A tryptophan lay at the heart of the binding site on the vacuolar-type H+-ATPase subunit E/Vma4 from Synergistales, in a hydrophobic helical surface bordered by arginines and an exposed strand.

Target sequence: MTGGKDLESFKEALAREHLEKVRLLERNRDDEIADLIAARRLSVQKKVSALRKEQEERFRFLAAEKRKSASASAGAFFLGEFSNLGTSFGEELRKMAETFRSFDREGYGRILARLAEEVLGACGRPAVLLVEKGDAELLRETAENRSLFEGVEIREANLNGWGGCRAETENEILDNTLLTRWGRMSSRFSLRLSRLMHDSFTEIHRRISQL

Starting minibinder, 69 residues: MSKKSIKILSKAVFEALLSGDEYQRVPSPDFDPENPDKSGRKIDRAADFDPEEEEKVFELLEKNYKKDI

All structures were predicted, and each outcome came from comparing computed interface scores, with nothing measured. Below, residues numbered up to 69 belong to the binder, and higher numbers to the target.

The binder's first helix set Val13 and Leu17 against that tryptophan, Trp182, and Phe14 and Leu18 against target Phe100. Binder residues 23 to 28 followed the target strand, while the second helix covered the stretch from Arg188 to Met197. Each candidate was built on, and compared with, the best design so far, called the working design.

The first candidate combined Ser28→Met with Phe49→Tyr and ranked lower. Ser28 had hydrogen-bonded to the backbone of target Thr169, Glu170 and Glu172, and Phe49 had rested among Met185 and nearby arginines. Methionine may have been too bulky for that turn, but the complex could not be modelled reliably, leaving the cause open.

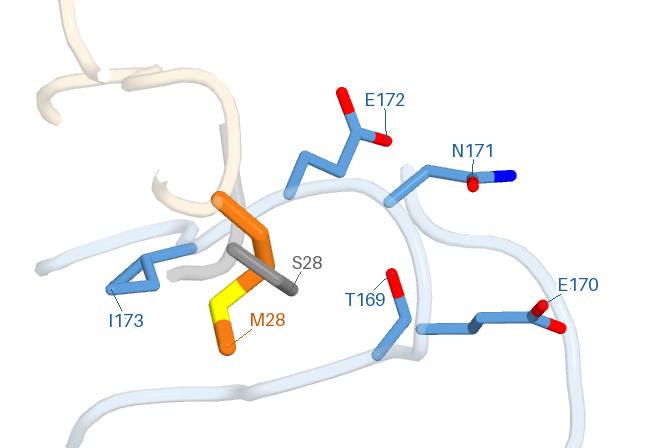
Ser28→Met beside target Thr169 to Ile173, with the old side chain gray, the new one orange and target residues blue. Dashes in these pictures mark polar contacts in a single prediction; only those that persist from model to model count as bonds in the text.

Tyr65→His, in the second helix, was predicted to impair binding. Tyrosine had lain against target Leu193, Leu196 and Met197. Histidine retained only Leu196 of these, although it reached Phe78 and hydrogen-bonded to Ser200. The smaller, more polar ring probably suited this hydrophobic patch less well.

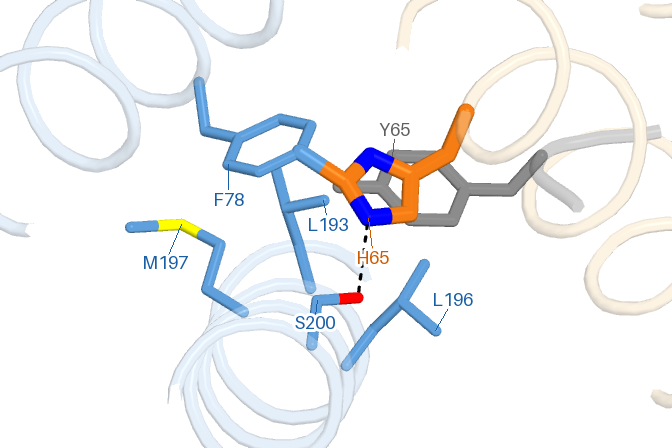
Tyr65→His with target Phe78, Leu193, Leu196, Met197 and Ser200.

With Lys7→Arg, Leu17→His and Tyr65→Phe, the candidate was inferior by the score. Lys7 had only grazed the target, whereas Leu17 had nestled against Arg181, Trp182 and Met185. A polar histidine in that central position was a plausible liability, but no dependable arrangement emerged and the mutations were not separated. The starting sequence remained the working design.

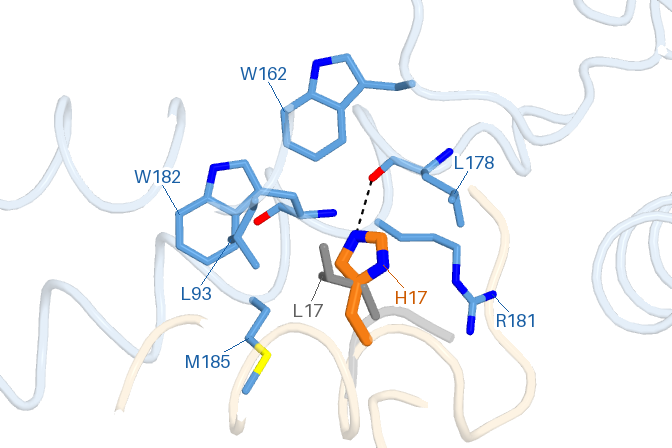
Leu17→His among target Leu93, Arg181, Trp182 and Met185.

Leu9→Val, in the first helix, was predicted to stabilize the complex. Leucine had contacted target Phe89, and valine met both Phe89 and Phe189. Binder Lys7 and Ser10 also came against Glu92, suggesting that the shorter hydrophobic side chain let the helix settle more snugly. Val9 was carried forward.

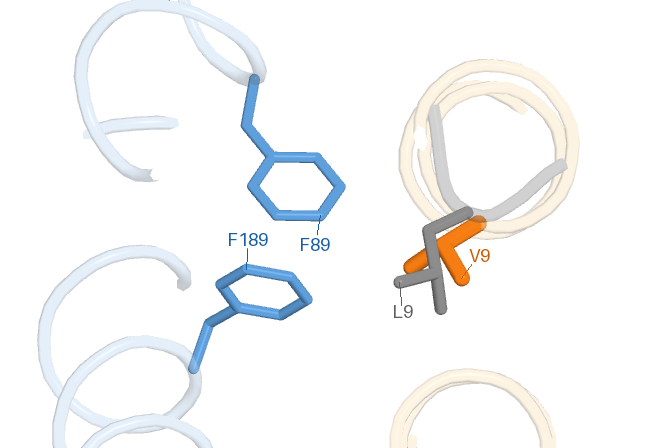
Leu9→Val with target Phe89 and Phe189.

After Met1→Phe, Arg25→Leu and Glu54→Ala, the modelled interaction got weaker. Phenylalanine touched target Leu85 and Phe89 just as methionine had. The other mutations each removed a salt bridge, from Arg25 to target Glu172 and from Glu54 to target Arg188. These losses may have contributed, although binder Arg45 took over the pairing with Glu172.

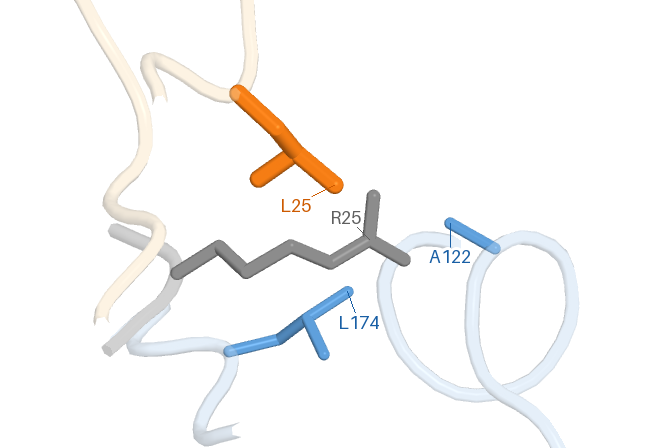
Arg25→Leu near target Ala122 and Leu174, with the old binder laid onto the new pose.

Glu22→Trp, Asp48→Gln and Tyr65→Leu together left the ranking essentially unchanged. Trp22 leaned on target Arg184 where glutamate had formed a salt bridge, and Gln48 gave up the bridge to Arg188. Leu65 preserved the contacts with Leu196 and Met197, consistent with a patch that accepted aliphatic as well as aromatic groups. None of these mutations was retained.

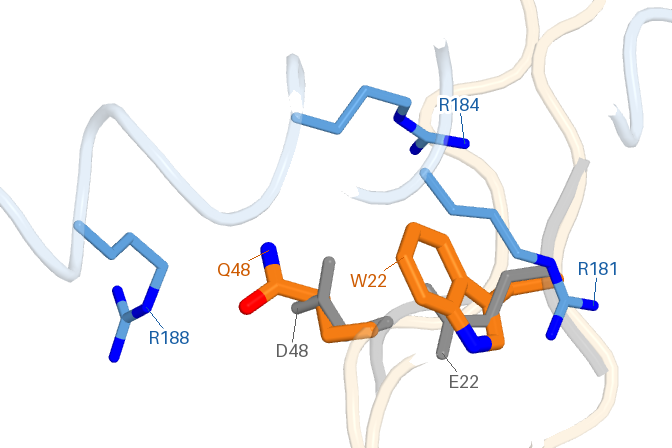
Glu22→Trp and Asp48→Gln with target Arg181, Arg184 and Arg188.

Ser28→Lys with Val57→Asp was predicted to destabilize the complex severely. Val57 had sat against target Met185 and Phe189, where a carboxylate would be costly to bury, and lysine put a long chain where serine had fitted the turn at Thr169. Either could have been responsible, and the binder's placement was too uncertain to show new contacts.

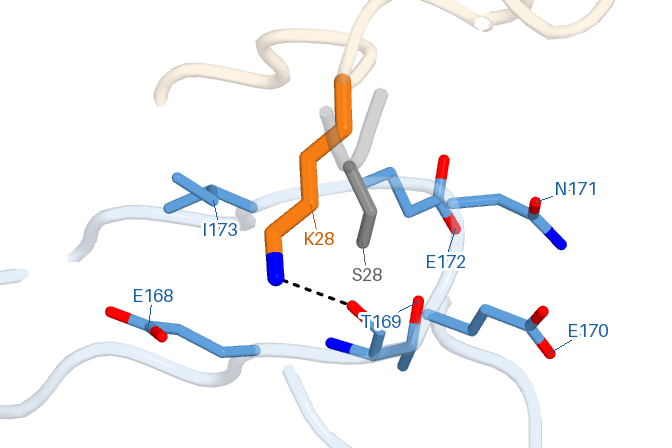
Ser28→Lys beside target Glu168 to Ile173.

The candidate bearing Leu61→Phe and Tyr65→Ser ranked lower. Phe61 kept target Leu193 but exchanged Phe189 and Leu196 for Phe89, while Ser65 no longer held Leu196 or Met197. As with histidine, a polar residue at position 65 seemed to cover the patch poorly, though Phe61 may have shared the cost.

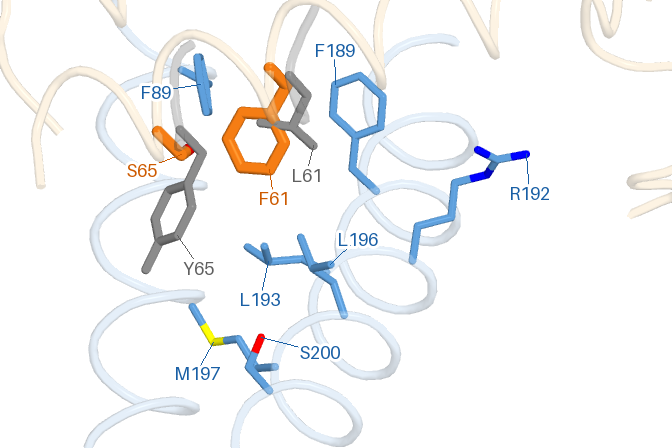
Leu61→Phe and Tyr65→Ser with target Phe89, Phe189, Leu193, Leu196 and Met197.

Ser10→Ile alone made the modelled interaction weaker. Isoleucine kept serine's contacts with target Glu92, Leu93 and Met96 and added Phe89. Nearby, however, binder Met1, Ile6 and Lys7 lost their contacts with Phe89, Ser88 and Glu92, respectively. The added bulk probably nudged the beginning of the helix out of position.

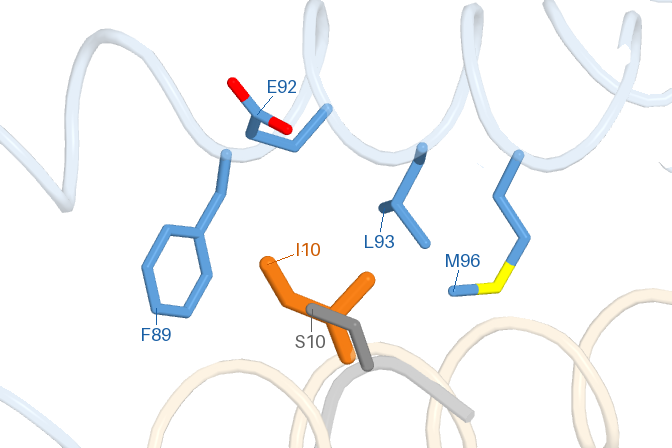
Ser10→Ile with target Phe89, Glu92, Leu93 and Met96.

Tyr23→Phe, Arg25→Leu and Ser28→Ala gave a candidate comparable by the score, and were not kept. Phe23 added target Glu118 and Ala122 to the surface that tyrosine had covered. Leu25 lost the salt bridge to Glu172, and Ala28 lost the hydrogen bonds to the turn. Those polar contacts thus appeared dispensable here, unless the wider packing offset their loss.

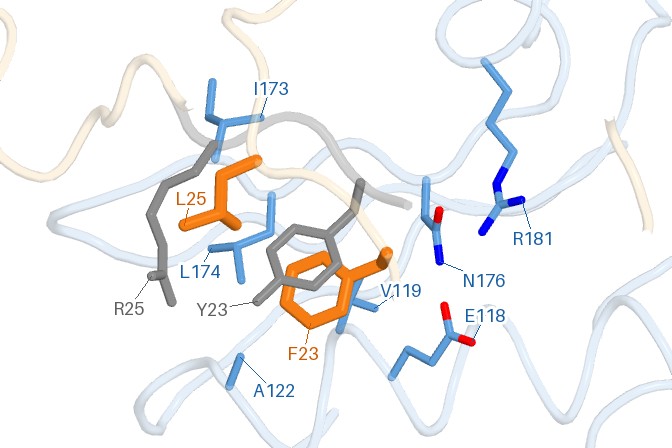
Tyr23→Phe and Arg25→Leu with target Glu118, Val119, Ala122, Leu174 and Asn176.

Combining Phe49→His, Phe58→Ile and Leu61→Phe made little difference to predicted binding. Position 49 moved from target Met185 to Arg188, and position 58 traded Arg188 for Leu193. Phe61 spread onto Leu85, Phe89 and Met197 but left Phe189, as did binder Val9 and Val13. Packing seemed to be redistributed without net benefit, and the working design stood.

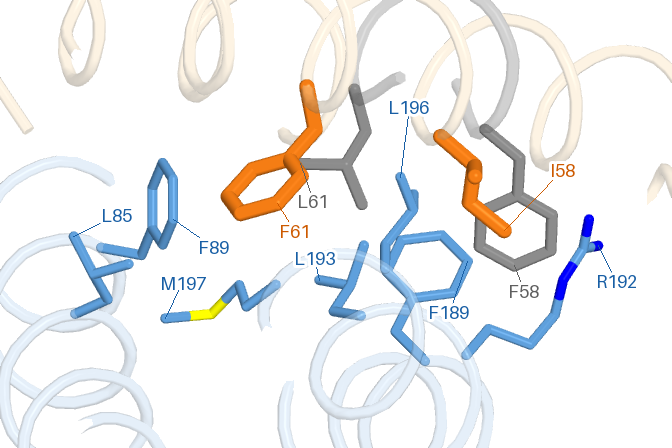
Leu61→Phe and Phe58→Ile with target Leu85, Phe89, Phe189, Arg192 and Leu193.

A candidate with Lys11→Leu, Asp30→Leu and Glu54→Asp ranked about level with the working design and was set aside. Either residue at position 11 merely brushed target Met96, and position 30 had no lasting contact. The shorter Asp54 still paired with Arg188, so little of the interface chemistry had changed.

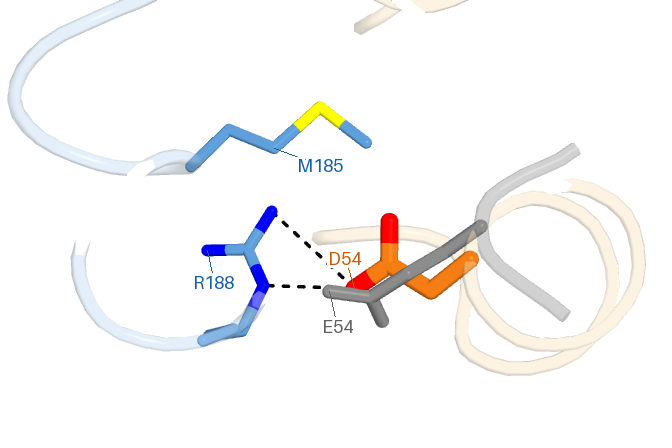
Glu54→Asp with target Met185 and Arg188.

Asp21→Gly with Asp44→Tyr was predicted to improve binding. Asp21 had placed a negative charge near target Glu118, whereas glycine made a backbone hydrogen bond to that residue. Asp44, in the second strand, had made no stable contact; Tyr44 lay against Glu172 and paired its backbone with Ile173 and Asp175. Binder Arg41 also gained a salt bridge to Glu168. Relief of repulsion and new strand pairing were both plausible causes, and the two mutations entered the working design together.

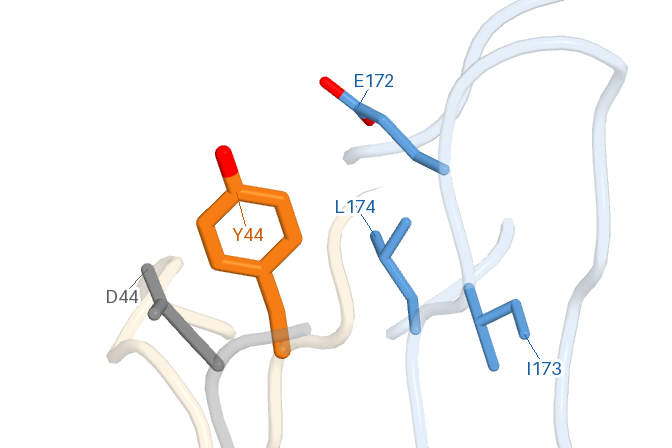
Asp44→Tyr with target Glu172, Ile173 and Leu174, the old binder overlaid on the new pose.

Arg41→Pro, Arg45→Lys and Ala47→Tyr left the modelled interaction about as strong as before. Pro41 abandoned arginine's contacts from target Glu168 to Ile173. Lys45 withdrew from Thr180 and the like-charged Arg184, while Tyr47 kept a backbone hydrogen bond to Arg184. New salt bridges from binder Asp48 and Glu55 to Arg188 and Arg192 may have balanced the losses. The mutations were not adopted.

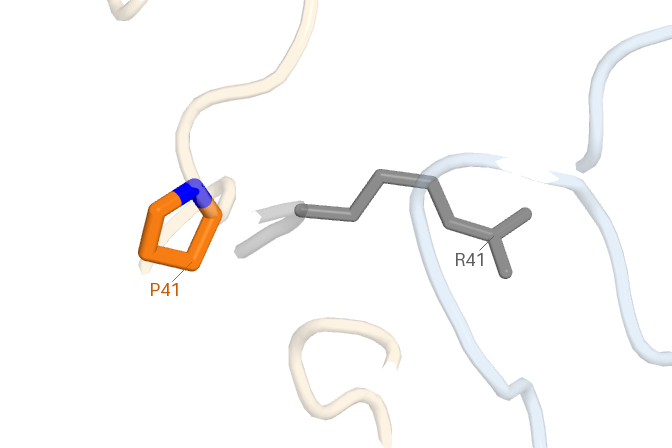
Arg41→Pro, with the old binder laid onto the new pose and no target residue near enough to draw.

For Lys7→Tyr, Phe14→Met and Arg41→Ser, the ranking hardly moved, and the working design was retained. Position 7 shifted from target Glu92 to Met96. Met14 held Leu93, Met96 and Ala97 but missed Phe100, suggesting that a flexible hydrophobic chain could largely stand in for the ring. Ser41 released the target loop, where binder Lys42 engaged Thr169 and Glu170 instead.

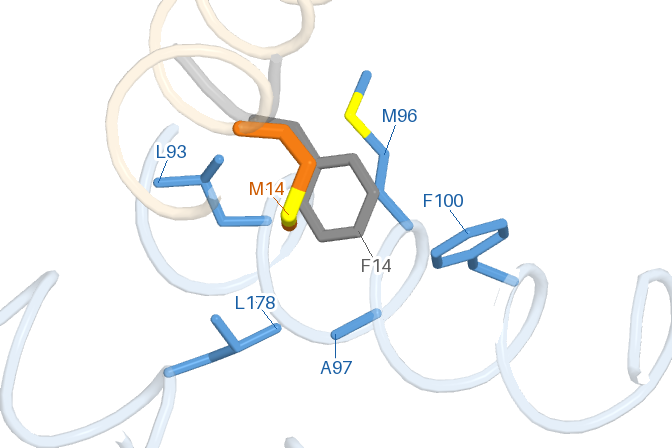
Phe14→Met with target Leu93, Met96, Ala97, Phe100 and Leu178.

Ser10→Ala paired with Arg41→Gly was roughly neutral by the score and was not carried forward. Alanine lost target Glu92 but still fitted against Leu93 and Met96, in keeping with a preference for small residues there. Gly41 made no persistent contact, and binder Lys42 again took up the loop, which may explain why Arg41 was replaceable.

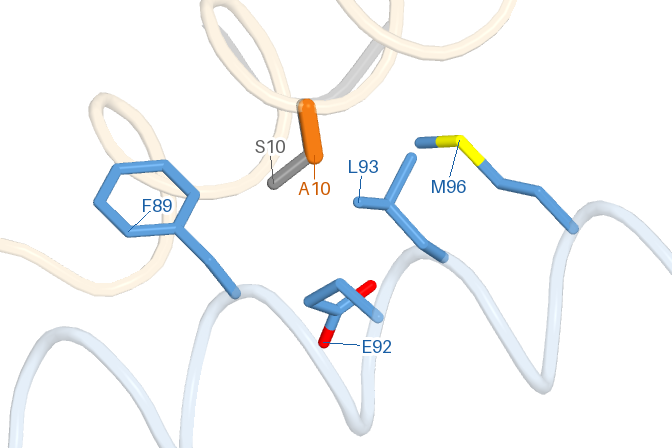
Ser10→Ala with target Phe89, Glu92, Leu93 and Met96.

Ser19→Glu, Tyr23→Ile and Asp37→Gly produced a candidate superior by the score, which became the working design. The backbone hydrogen bond at position 19 switched from target Arg181 to Arg114, while the backbones of binder Ala16 and Gly20 engaged Arg181. Ile23 kept Glu118, Val119 and Ala122 but relinquished Leu174 to Asn176, and Gly37 lost only a glancing contact with Ile173. Glutamate may have suited the neighbouring arginines, but it formed no salt bridge, and the contacts did not clearly explain the gain.

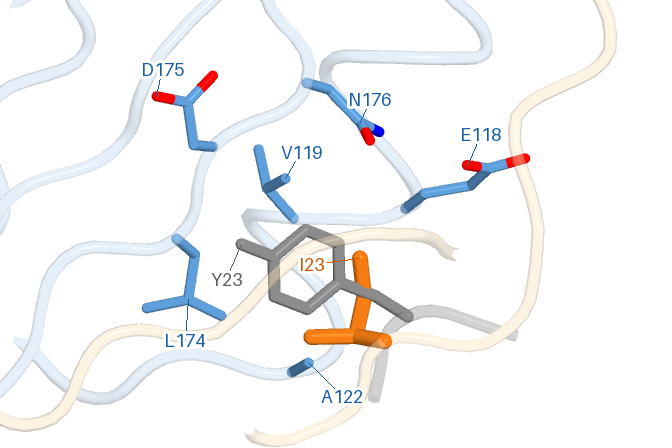
Tyr23→Ile with target Glu118, Val119, Ala122 and Leu174 to Asn176.

Glu19→Ser, Ile23→Phe and Gly37→Pro were together predicted to impair binding. The restored Ser19 returned its backbone hydrogen bond to target Arg181, Phe23 reached Leu174 and Asn176, and Pro37 touched Glu172. Meanwhile, binder Ala16 lost its bond to Arg181, and Lys42 lost its hold on Thr169 and Glu170. The extra local packing may have come at the expense of the surrounding fit.

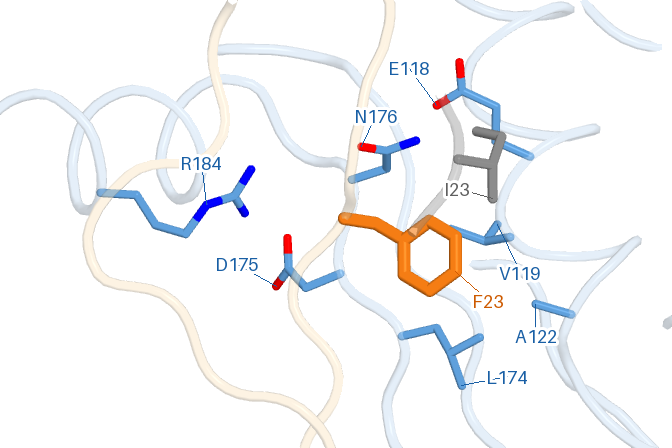
Ile23→Phe with target Glu118, Val119, Ala122, Leu174 and Asn176, the old binder overlaid on the new pose.

The best design overall carried Leu9→Val, Ser19→Glu, Asp21→Gly, Tyr23→Ile, Asp37→Gly and Asp44→Tyr. It ranked far higher than the start, and its interface was predicted with confidence.

Final sequence: MSKKSIKIVSKAVFEALLEGGEIQRVPSPDFDPENPGKSGRKIYRAADFDPEEEEKVFELLEKNYKKDI

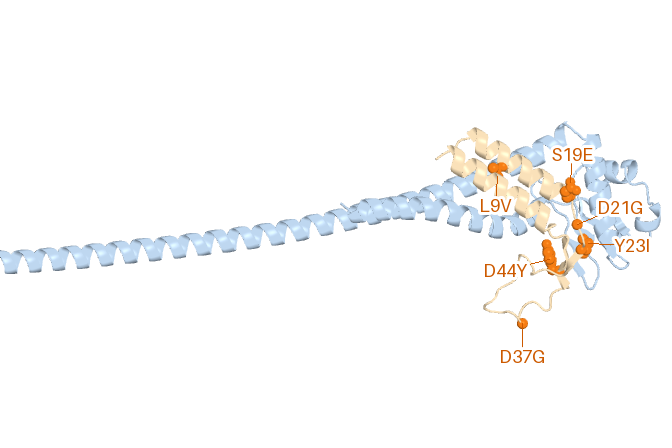
The whole final complex, with the target pale blue, the binder pale orange and side chains that differ from the start as orange spheres.

Taken together, the predictions favored a binder that covered the target's helical surface with hydrophobic side chains. In the first helix, Val13 and Leu17 met target Trp182, and Phe14 and Leu18 met Phe100. Size mattered alongside them, with valine preferred to leucine at position 9 and a small residue suiting position 10. Phe49, Phe58, Leu61 and a large hydrophobic residue at position 65 covered target Met185 to Met197, while acidic residues at 48, 54 and 55 paired with the bordering arginines, although not every bridge appeared necessary.

Beside target Glu118, the favored design placed glycine at position 21 and isoleucine at 23, and it paired binder residues 43 to 45, including Tyr44, with the target strand. These features, like Glu19 and Gly37, were supported only in combination. The predictions argued against bulk at position 10 and smaller polar residues at 65. More tentatively, they disfavored polar or charged groups at 17 and 57, long side chains at 28, and a negative charge next to Glu118.